# Binding the strands and loops of a Maritalea DUF3168 protein

How can a small helical protein grip a surface where oily and charged side chains lie close together? This site on the DUF3168 domain-containing protein from Maritalea consists mostly of strands and loops, with leucine, valine and methionine among arginines and aspartates. A binder has to cover the nonpolar groups while leaving the polar ones in contact with water or a suitable partner.

The target sequence: MNSAMKILQTALVSALASDPELTSLIGVNRIFDAPPKGVRPPYVVIARHDANRRDAQATTLSTHLIDWHIWLSQPHRSDGLVIADRLCAVVLSNTAMAGDVKLVMTRHVRTESSIDKRNGWTRILVRTQFNLDFSQE

The starting design, an 88-residue minibinder: SEEEKEKKTQIKFYLSLLKKWRKYAEKKKGKLEKNVREVLASVYEKLLKVAGYKVNKEIIKKYKKKMTLKDLDKIFAPVDEIEEELNQ

Here is the predicted structure of the unmutated complex.
Amino acid sequence: MNSAMKILQTALVSALASDPELTSLIGVNRIFDAPPKGVRPPYVVIARHDANRRDAQATTLSTHLIDWHIWLSQPHRSDGLVIADRLCAVVLSNTAMAGDVKLVMTRHVRTESSIDKRNGWTRILVRTQFNLDFSQE
Amino acid sequence: SEEEKEKKTQIKFYLSLLKKWRKYAEKKKGKLEKNVREVLASVYEKLLKVAGYKVNKEIIKKYKKKMTLKDLDKIFAPVDEIEEELNQ
């Protein structure tokens, strides 16, 4: 379970970081699983990763929910939906995983936008689902 | 909304169809006929697409080529999630 989570996160972060269209929107080195202290928008973080096995005795299948936060400030605030759409296009494609993990299917669950009143930054939550087969067949 | 109602109607239709074909396939233990494999794979793919999933084409191709009861169980794993969402 924990290694499947790390394998998935590594693959998705790598895909986002190497995507030229997303990089043109938010810049280079802007995708984090744990953002550095003091980093300023724009950037993308993995805010939550929940992984549940389908069957307690069948350990090869798992459902992963990942909440992405896209943080934006002026002047990038107006680009939010375009950035969210590109993030979805990248992470929901059938990205190759490390050899023991197969990505069976993906789904966009929801997108939400809000403003953090303390700093005026826009936060866009993108929730995505990934069904994995962690089979050693 | 009208779109949401249509989506739920389509999901119910494909769930019912999948269950009927799976029940037929279970009675045919052993060798599974090519047409039954193709129908199951097609219905499964349509159900997942209507429910908003993007499905790995290599996995679907594998199911179409070698459909076993174990493969049917893997196909049904996401269907339980779809049924739960439909009943909310």
């Amino acid at each position: 379970m924990n290694s499947a989570m790390k394998i998935l996160q590594t693959a998705l972060v790598s895909a986002l970081a190497s995507d030229p269209e997303l990089t043109s929107l938010i810049g280079v080195n802007r995708i984090f699983d744990a953002p550095p202290k003091g980093v300023r928008p724009p950037y993308v973080v993995i805010a939550r990763h929940d992984a549940n096995r389908r069957d307690a005795q069948a350990t090869t299948l798992s459902t992963h929910l990942i909440d992405w936060h896209i943080w934006l400030s002026q002047p990038h605030r107006s680009d939010g939906l375009v950035i969210a759409d590109r993030l979805c296009a990248v992470v929901l494609s059938n990205t190759a995983m490390a050899g023991d993990v197969k990505l069976v299917m993906t789904r966009h669950v929801r997108t939400e936008s809000s403003i953090d009143k303390r700093n005026g930054w826009t936060r866009i939550l993108v929730r995505t689902q990934f069904n994995l087969d962690f089979s050693q067949e | 909304s009208e779109e949401e109602k249509e989506k739920k109607t389509q999901i119910k239709f494909y769930l019912s169809l999948l269950k009927k074909w799976r029940k037929y396939a279970e009675k045919k233990k052993g060798k599974l006929e090519k047409n039954v494999r193709e129908v199951l794979a097609s219905v499964y793919e349509k159900l997942l697409k209507v429910a908003g999933y993007k499905v790995n084409k290599e996995i679907i191709k594998k199911y179409k080529k070698k459909m076993t009861l174990k493969d049917l169980d893997k196909i049904f794993a996401p269907v339980d999630e779809i049924e739960e969402e439909l009943n909310q």

Nothing here comes from experiment: all structures and effects on binding are computed predictions. Each step edits the working design, the best binder so far, and is judged against it. Edited residues always belong to the binder, and target residues are marked as such.

## The central loop and the helices around it

What is the expected effect of isoleucine in place of Gly52 together with phenylalanine in place of Tyr53? The pair is expected to diminish binding and is dropped. Gly52 grazes the target's Thr106 and Arg107, while Tyr53 rests on the target's Met105, Arg107 and Gln129, hydrogen bonding to the last. The variant cannot be placed reliably. Losing either the tyrosine hydroxyl or the glycine's backbone freedom could be responsible.

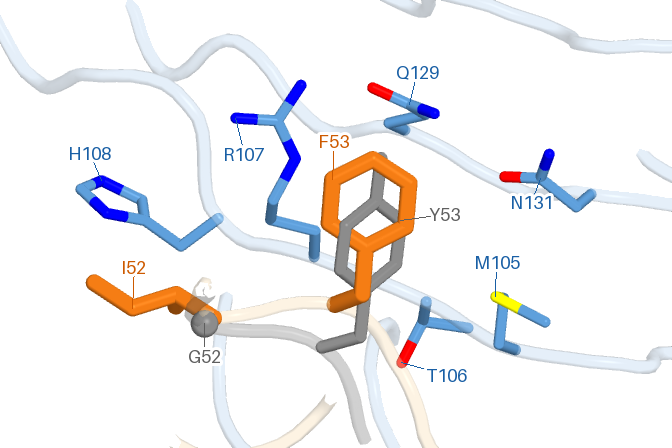
Isoleucine in place of Gly52 and phenylalanine in place of Tyr53, laid onto the earlier pose near the target's Met105, Arg107 and Gln129, with old side chains gray, new ones orange and target residues blue. In every panel, a dashed line is a polar contact in that particular model; the discussion ignores those that don't recur across predictions.

Is glutamine in place of Phe76 likely to harm binding? No, it is predicted to be about neutral, and the working design stands. Phe76, in helix 4, has no lasting contact with the target to lose, though the variant's own pose is uncertain.

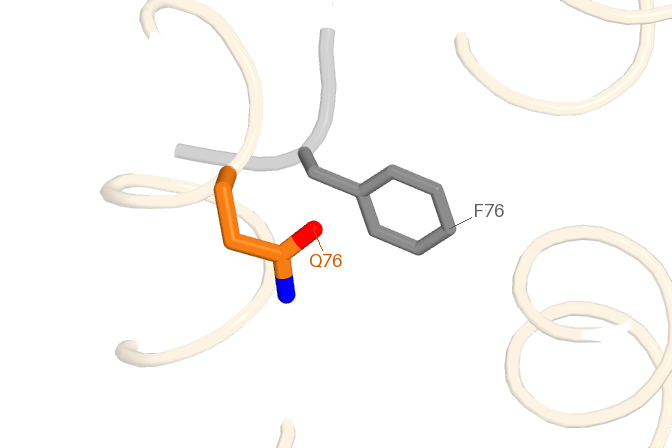
Glutamine in place of Phe76, with no target residue close enough to draw.

Does leucine in place of Tyr53, with methionine in place of Phe76, make the binder less effective? Yes, according to the prediction, so neither is kept. No dependable pose emerges. Leucine offers neither the flat ring nor the hydroxyl that Tyr53 presents to the target, which makes it the likelier cause, although the methionine is not tested alone.

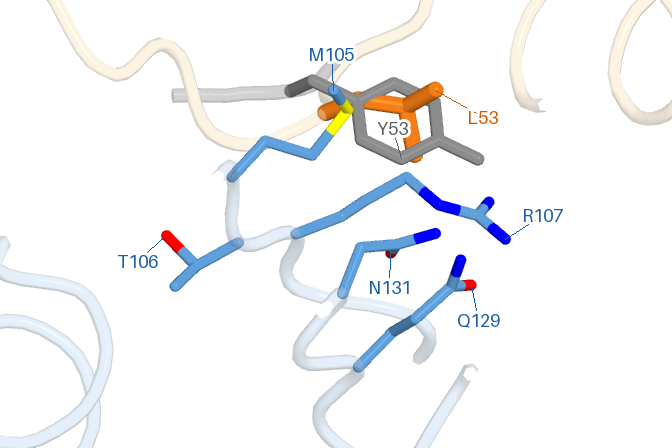
Leucine in place of Tyr53, laid onto the earlier pose near the target's Met105, Arg107 and Gln129.

How should alanine in place of Ile59 and aspartate in place of Glu85 affect binding? Little change is expected, and the pair is set aside. Ile59, in helix 3, lies against the target's Lys102 and Val104, and Glu85, in helix 4, forms a salt bridge with the target's Arg107. Both side chains get shorter, but without a trustworthy pose the fate of those contacts is unknown.

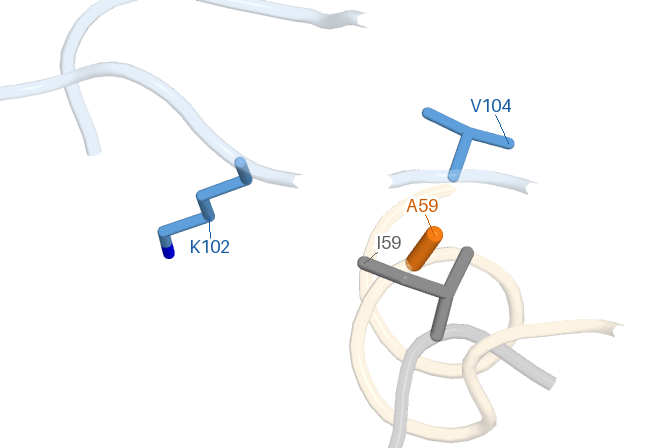
Alanine in place of Ile59, beside the target's Lys102 and Val104.

Is aspartate in place of Ala51 likely to be harmful? Yes, predicted binding weakens, and alanine stays. This helix 2 residue only brushes the target's Arg107, and the variant has no reliable pose. A nearby opposite charge does not guarantee a salt bridge, and the aspartate may lose water without gaining a partner.

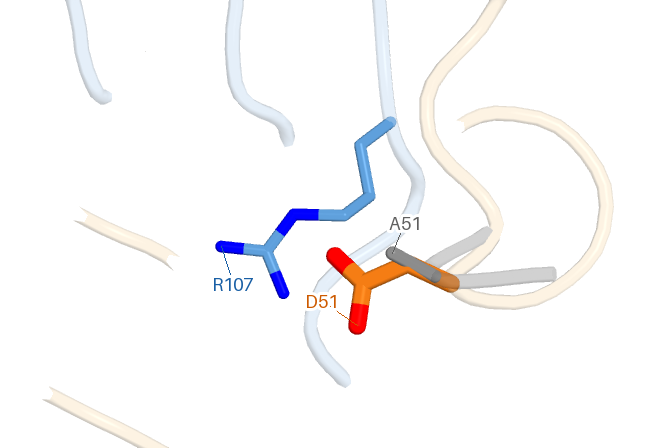
Aspartate in place of Ala51, laid onto the earlier pose near the target's Arg107.

## Loop positions 53 and 54

Does isoleucine in place of Lys54 leave the binder less effective? No, it is predicted to be more effective, and Ile54 enters the working design. Both residues lean on the target's Leu92 and share a backbone-to-backbone hydrogen bond with the target's Thr106. Since the partners are unchanged, the gain plausibly comes from setting a compact, uncharged hydrocarbon against leucine.

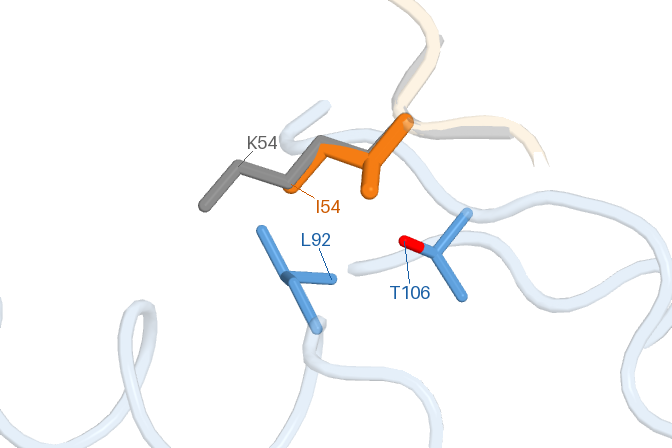
Isoleucine in place of Lys54, beside the target's Leu92 and Thr106.

What is glutamate in place of Tyr53 expected to do? It is expected to diminish binding greatly and is rejected. In the working design, Tyr53 covers the target's Met105 and Arg107 and hydrogen bonds to that arginine. The variant has no credible pose. Glutamate could in principle pair with arginine, but it probably makes a poor cover for methionine.

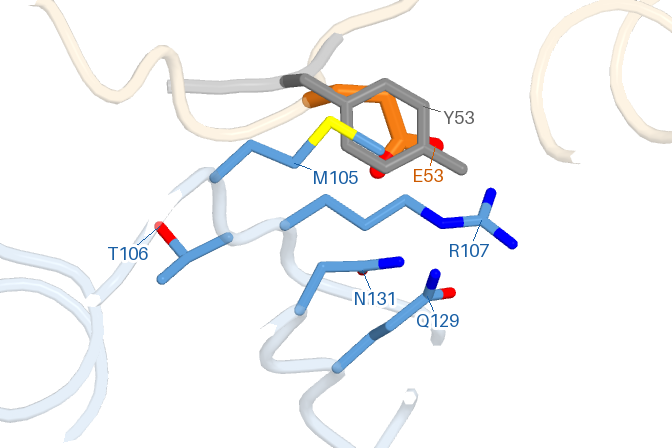
Glutamate in place of Tyr53, laid onto the earlier pose near the target's Met105, Arg107 and Gln129.

Are tryptophan in place of Ile54 and proline in place of Ala77 likely to hurt binding? Yes, the pair is predicted to be harmful and is discarded. Ile54 sits against the target's Leu92, Ala77 now makes no consistent contact, and the variant's placement is unresolved. Tryptophan may be too bulky, or proline may distort helix 4.

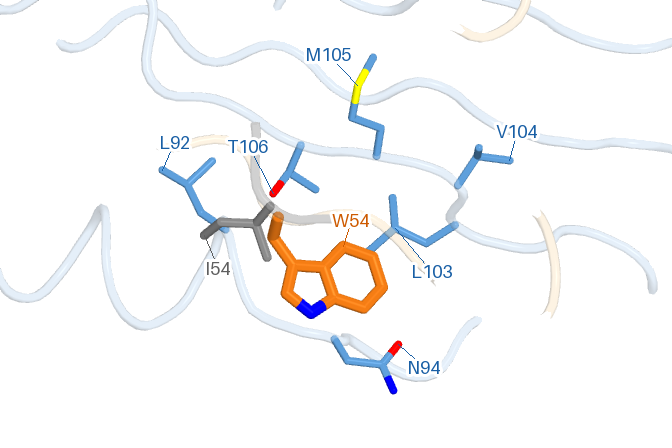
Tryptophan in place of Ile54, near the target's Leu92, Asn94 and Thr106.

Does valine in place of Ile54, with glycine in place of Glu85, make the binder less effective? Yes, in the model it does, so Ile54 and Glu85 remain. Valine keeps the backbone bond to the target's Thr106 but no longer packs against its Leu92, and glycine gives up the salt bridge to its Arg107. Either loss could matter. New contacts from the binder's Asp73 and Lys74 to the target's Gln57 and Asp133, respectively, apparently do not compensate.

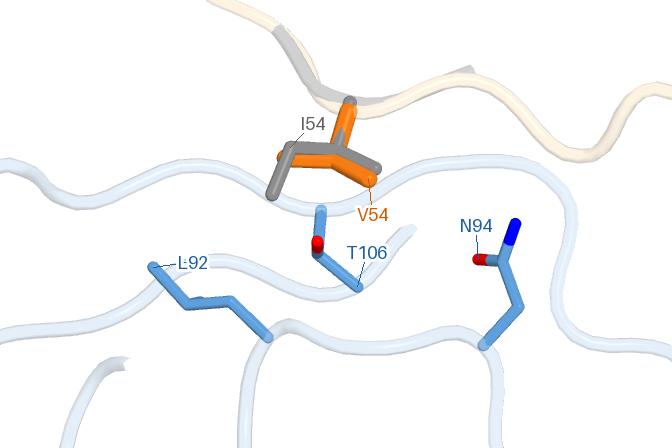
Valine in place of Ile54, near the target's Leu92, Asn94 and Thr106.

## Helix 4 and the target's Arg54 and Leu61

What is the expected effect of tryptophan in place of both Tyr63 and Lys74? Binding is expected to weaken, and both are dropped. Tyr63, in helix 3, scarcely reaches the target's Val104, while Lys74 lies along the target's Ala58 and Leu61. The variant yields no firm pose, so crowding by either large ring is only a possibility.

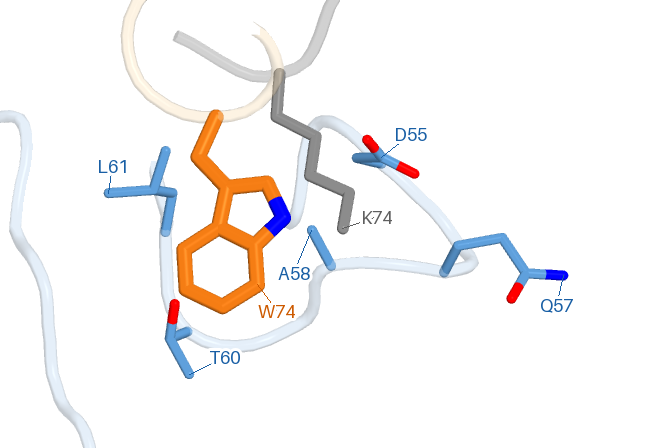
Tryptophan in place of Lys74, near the target's Asp55, Ala58 and Leu61.

Is isoleucine in place of Lys74 likely to be harmful? Yes, it is predicted to be, and lysine stays. Isoleucine still meets the target's Leu61 but loses its Ala58, while the binder's Val55 and Glu81 pick up contacts elsewhere. Lysine may fit better because it combines a long, flexible stem with a charge that can reach the target's Asp133, as it does in the starting design.

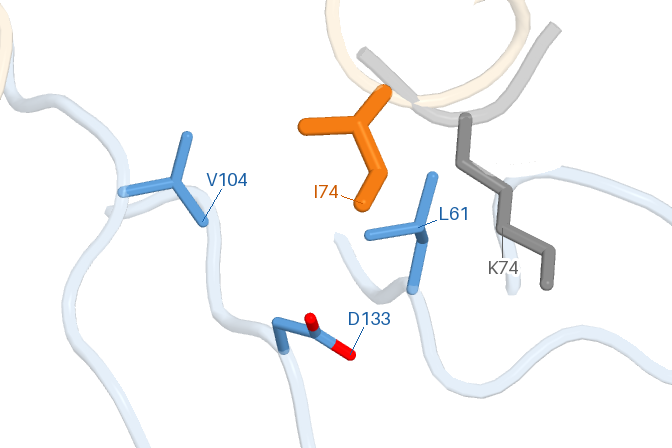
Isoleucine in place of Lys74, with the old binder laid onto the new pose near the target's Leu61, Val104 and Asp133.

Do glutamate in place of Tyr24 and serine in place of Ala77 make the binder less effective? No, they are predicted to make it more effective, and both are carried forward. Serine adds a hydrogen bond to the target's Arg54, where alanine has no steady partner. Position 24, in helix 1, has no regular target contact in either form. The new bond is a plausible explanation, but the two edits are not separated.

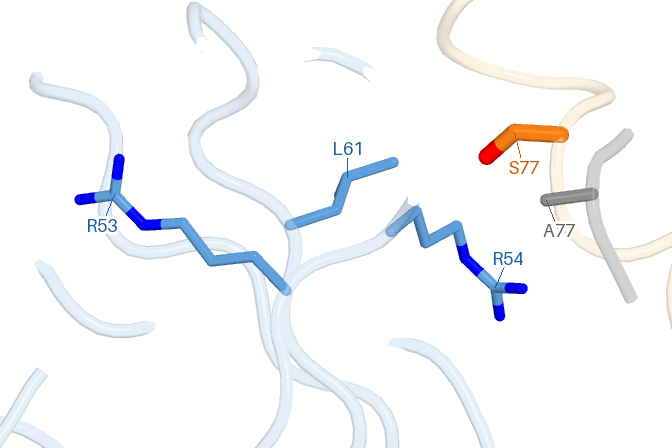
Serine in place of Ala77, near the target's Arg53, Arg54 and Leu61.

How is glutamine in place of Glu81 expected to affect binding? It is expected to enhance it and joins the working design. A salt bridge with the target's Arg54 gives way to a hydrogen bond with the target's Gln129. A neutral amide can both donate and accept hydrogen bonds, and it may be easier to bury here than a charge.

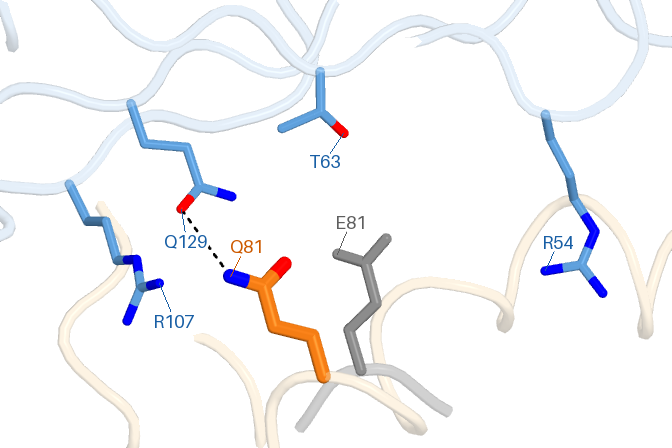
Glutamine in place of Glu81, among the target's Arg54, Thr63, Arg107 and Gln129.

## Helix 1 and the binder's loops

Are arginine in place of Lys7 and lysine in place of Gln10 likely to harm binding? Yes, the prediction worsens, and neither is adopted. These helix 1 positions make no lasting target contact before or after, so the contacts do not explain the result.

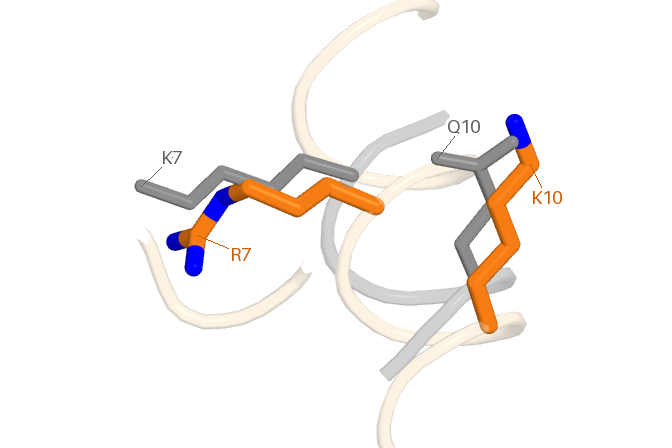
Arginine in place of Lys7 and lysine in place of Gln10, with no target residue close enough to draw.

Does phenylalanine in place of Ile54, with glutamate in place of Asp80, leave the binder less effective? Yes, it is predicted to be far less effective, and the pair is rejected. Ile54 touches the target's Leu92 and Thr106, whereas Asp80 has no steady partner at this stage. The variant cannot be positioned with confidence. An aromatic ring may crowd the loop, though the glutamate could share the blame.

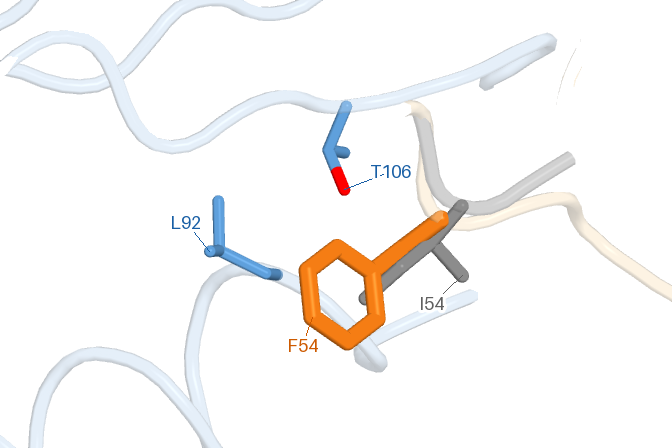
Phenylalanine in place of Ile54, beside the target's Leu92 and Thr106.

What should proline in place of Leu32 do to binding? It is expected to diminish it, so leucine stays. Neither residue engages the target, yet the interface shifts. The binder's Ile59 leaves the target's Val104, while its Asn56 and Lys74 gain bonds to the target's Asn94 and Asp133, respectively. Proline may act indirectly by reshaping its loop.

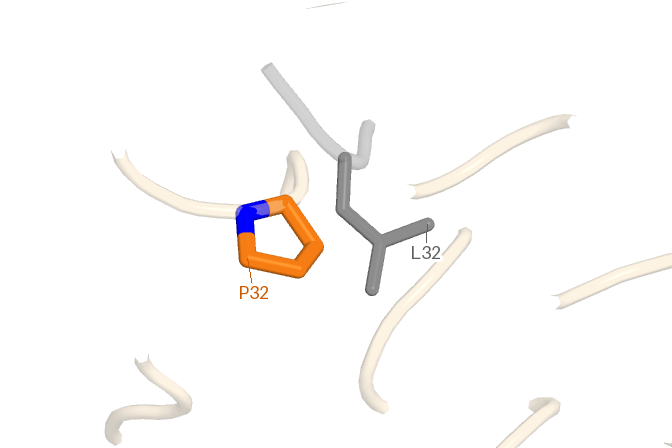
Proline in place of Leu32, with no target residue close enough to draw.

Are glutamine in place of Asn56 and asparagine in place of Ile59 likely to be harmful? Yes, they are predicted to be, and both are dropped. Position 56 keeps its backbone bond to the target's Val104 and gains packing on the target's Thr95 and Leu103, but the hydrogen bond to the Leu103 backbone passes to Asn59. The binder's Ile60 takes over from Ile59 against Val104, and its Lys74 loses the target's Leu61. The rearranged fit seems poorer, with neither edit singled out.

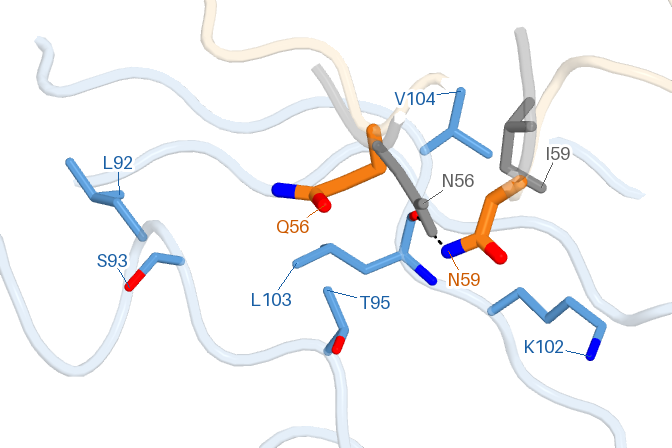
Glutamine in place of Asn56 and asparagine in place of Ile59, near the target's Thr95, Lys102, Leu103 and Val104.

## Helix 4 across the target's strands

Does leucine in place of both Asp73 and Pro78 make the binder less effective? No, it is predicted to be far more effective, and both leucines are kept. Pro78 meets only the target's Met105, whereas Leu78 spans Met105 and the target's Leu61. Leu73 lightly touches the target's Ala58 and Thr59, where aspartate has no steady contact. The binder's Tyr53 gains the target's Thr106 and its Lys74 forms a salt bridge with the target's Asp133, although Gln81 loses its bond to the target's Gln129. Wider nonpolar coverage and a more regular helix may both contribute, but neither edit is tested alone.

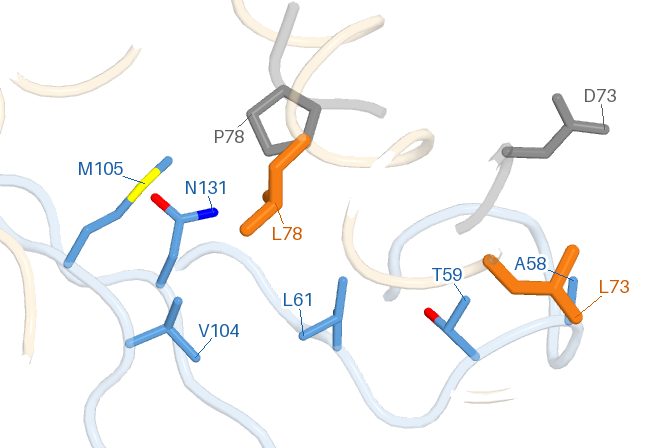
Leucine in place of both Asp73 and Pro78, near the target's Ala58, Thr59, Leu61 and Met105.

What is the expected effect of tyrosine in place of Gln81? Essentially none is expected, and glutamine is retained. Both lie against the target's Arg54. Glutamine now hydrogen bonds to the target's Thr63 and Asn131, and tyrosine bonds to its Gln129 instead, apparently an even trade.

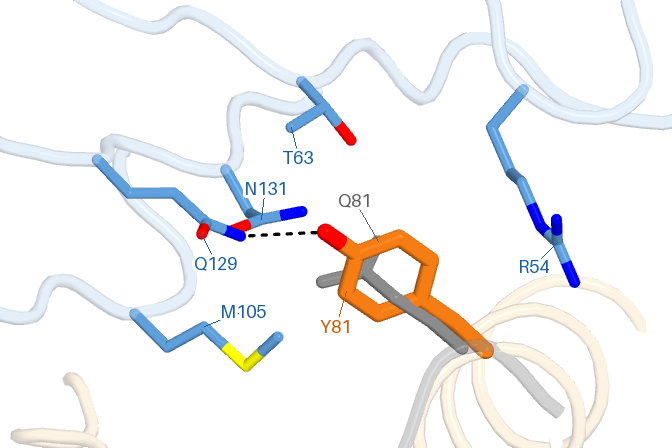
Tyrosine in place of Gln81, among the target's Arg54, Thr63, Gln129 and Asn131.

## The interface as a whole

The best design carries Glu24, Ile54, Leu73, Ser77, Leu78 and Gln81. It is predicted to bind far better than the starting design, and its interface is modelled with confidence.

Its sequence: SEEEKEKKTQIKFYLSLLKKWRKEAEKKKGKLEKNVREVLASVYEKLLKVAGYIVNKEIIKKYKKKMTLKDLLKIFSLVDQIEEELNQ

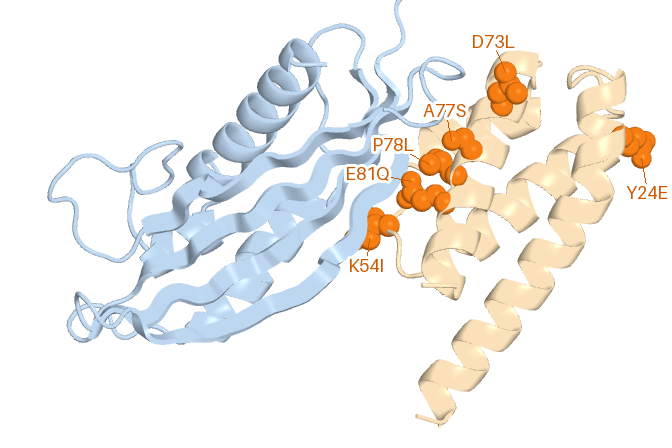
The whole final complex, with the target pale blue, the binder pale orange and side chains that differ from the start shown as orange spheres.

What does this target want from a binder? The predictions favor a loop that pairs with an exposed strand, with backbone bonds from Ile54 and Asn56 to the target's Thr106 and Val104. Position 54 does best with a medium-sized aliphatic side chain against the target's Leu92. Position 53 does best with tyrosine, whose ring covers the target's Met105 while it hydrogen bonds to the target's Arg107 and Gln129. The binder's Leu48 and Leu78 complete the cover over Met105, with Leu78 also reaching the target's Leu61.

Around that nonpolar center, the predictions favor polar side chains on helix 4. Ser77 bonds to the target's Arg54 and Asp55, and position 81 prefers a neutral hydrogen-bonding residue, glutamine or tyrosine. Lys74, Glu84 and Glu85 form salt bridges with the target's Asp133, Arg54 and Arg107, respectively.

The clearest things to avoid are acids at binder positions 51 and 53, isoleucine at 74 and proline at 32. Aromatics or valine at 54 also look unfavorable, though each appears only alongside another edit.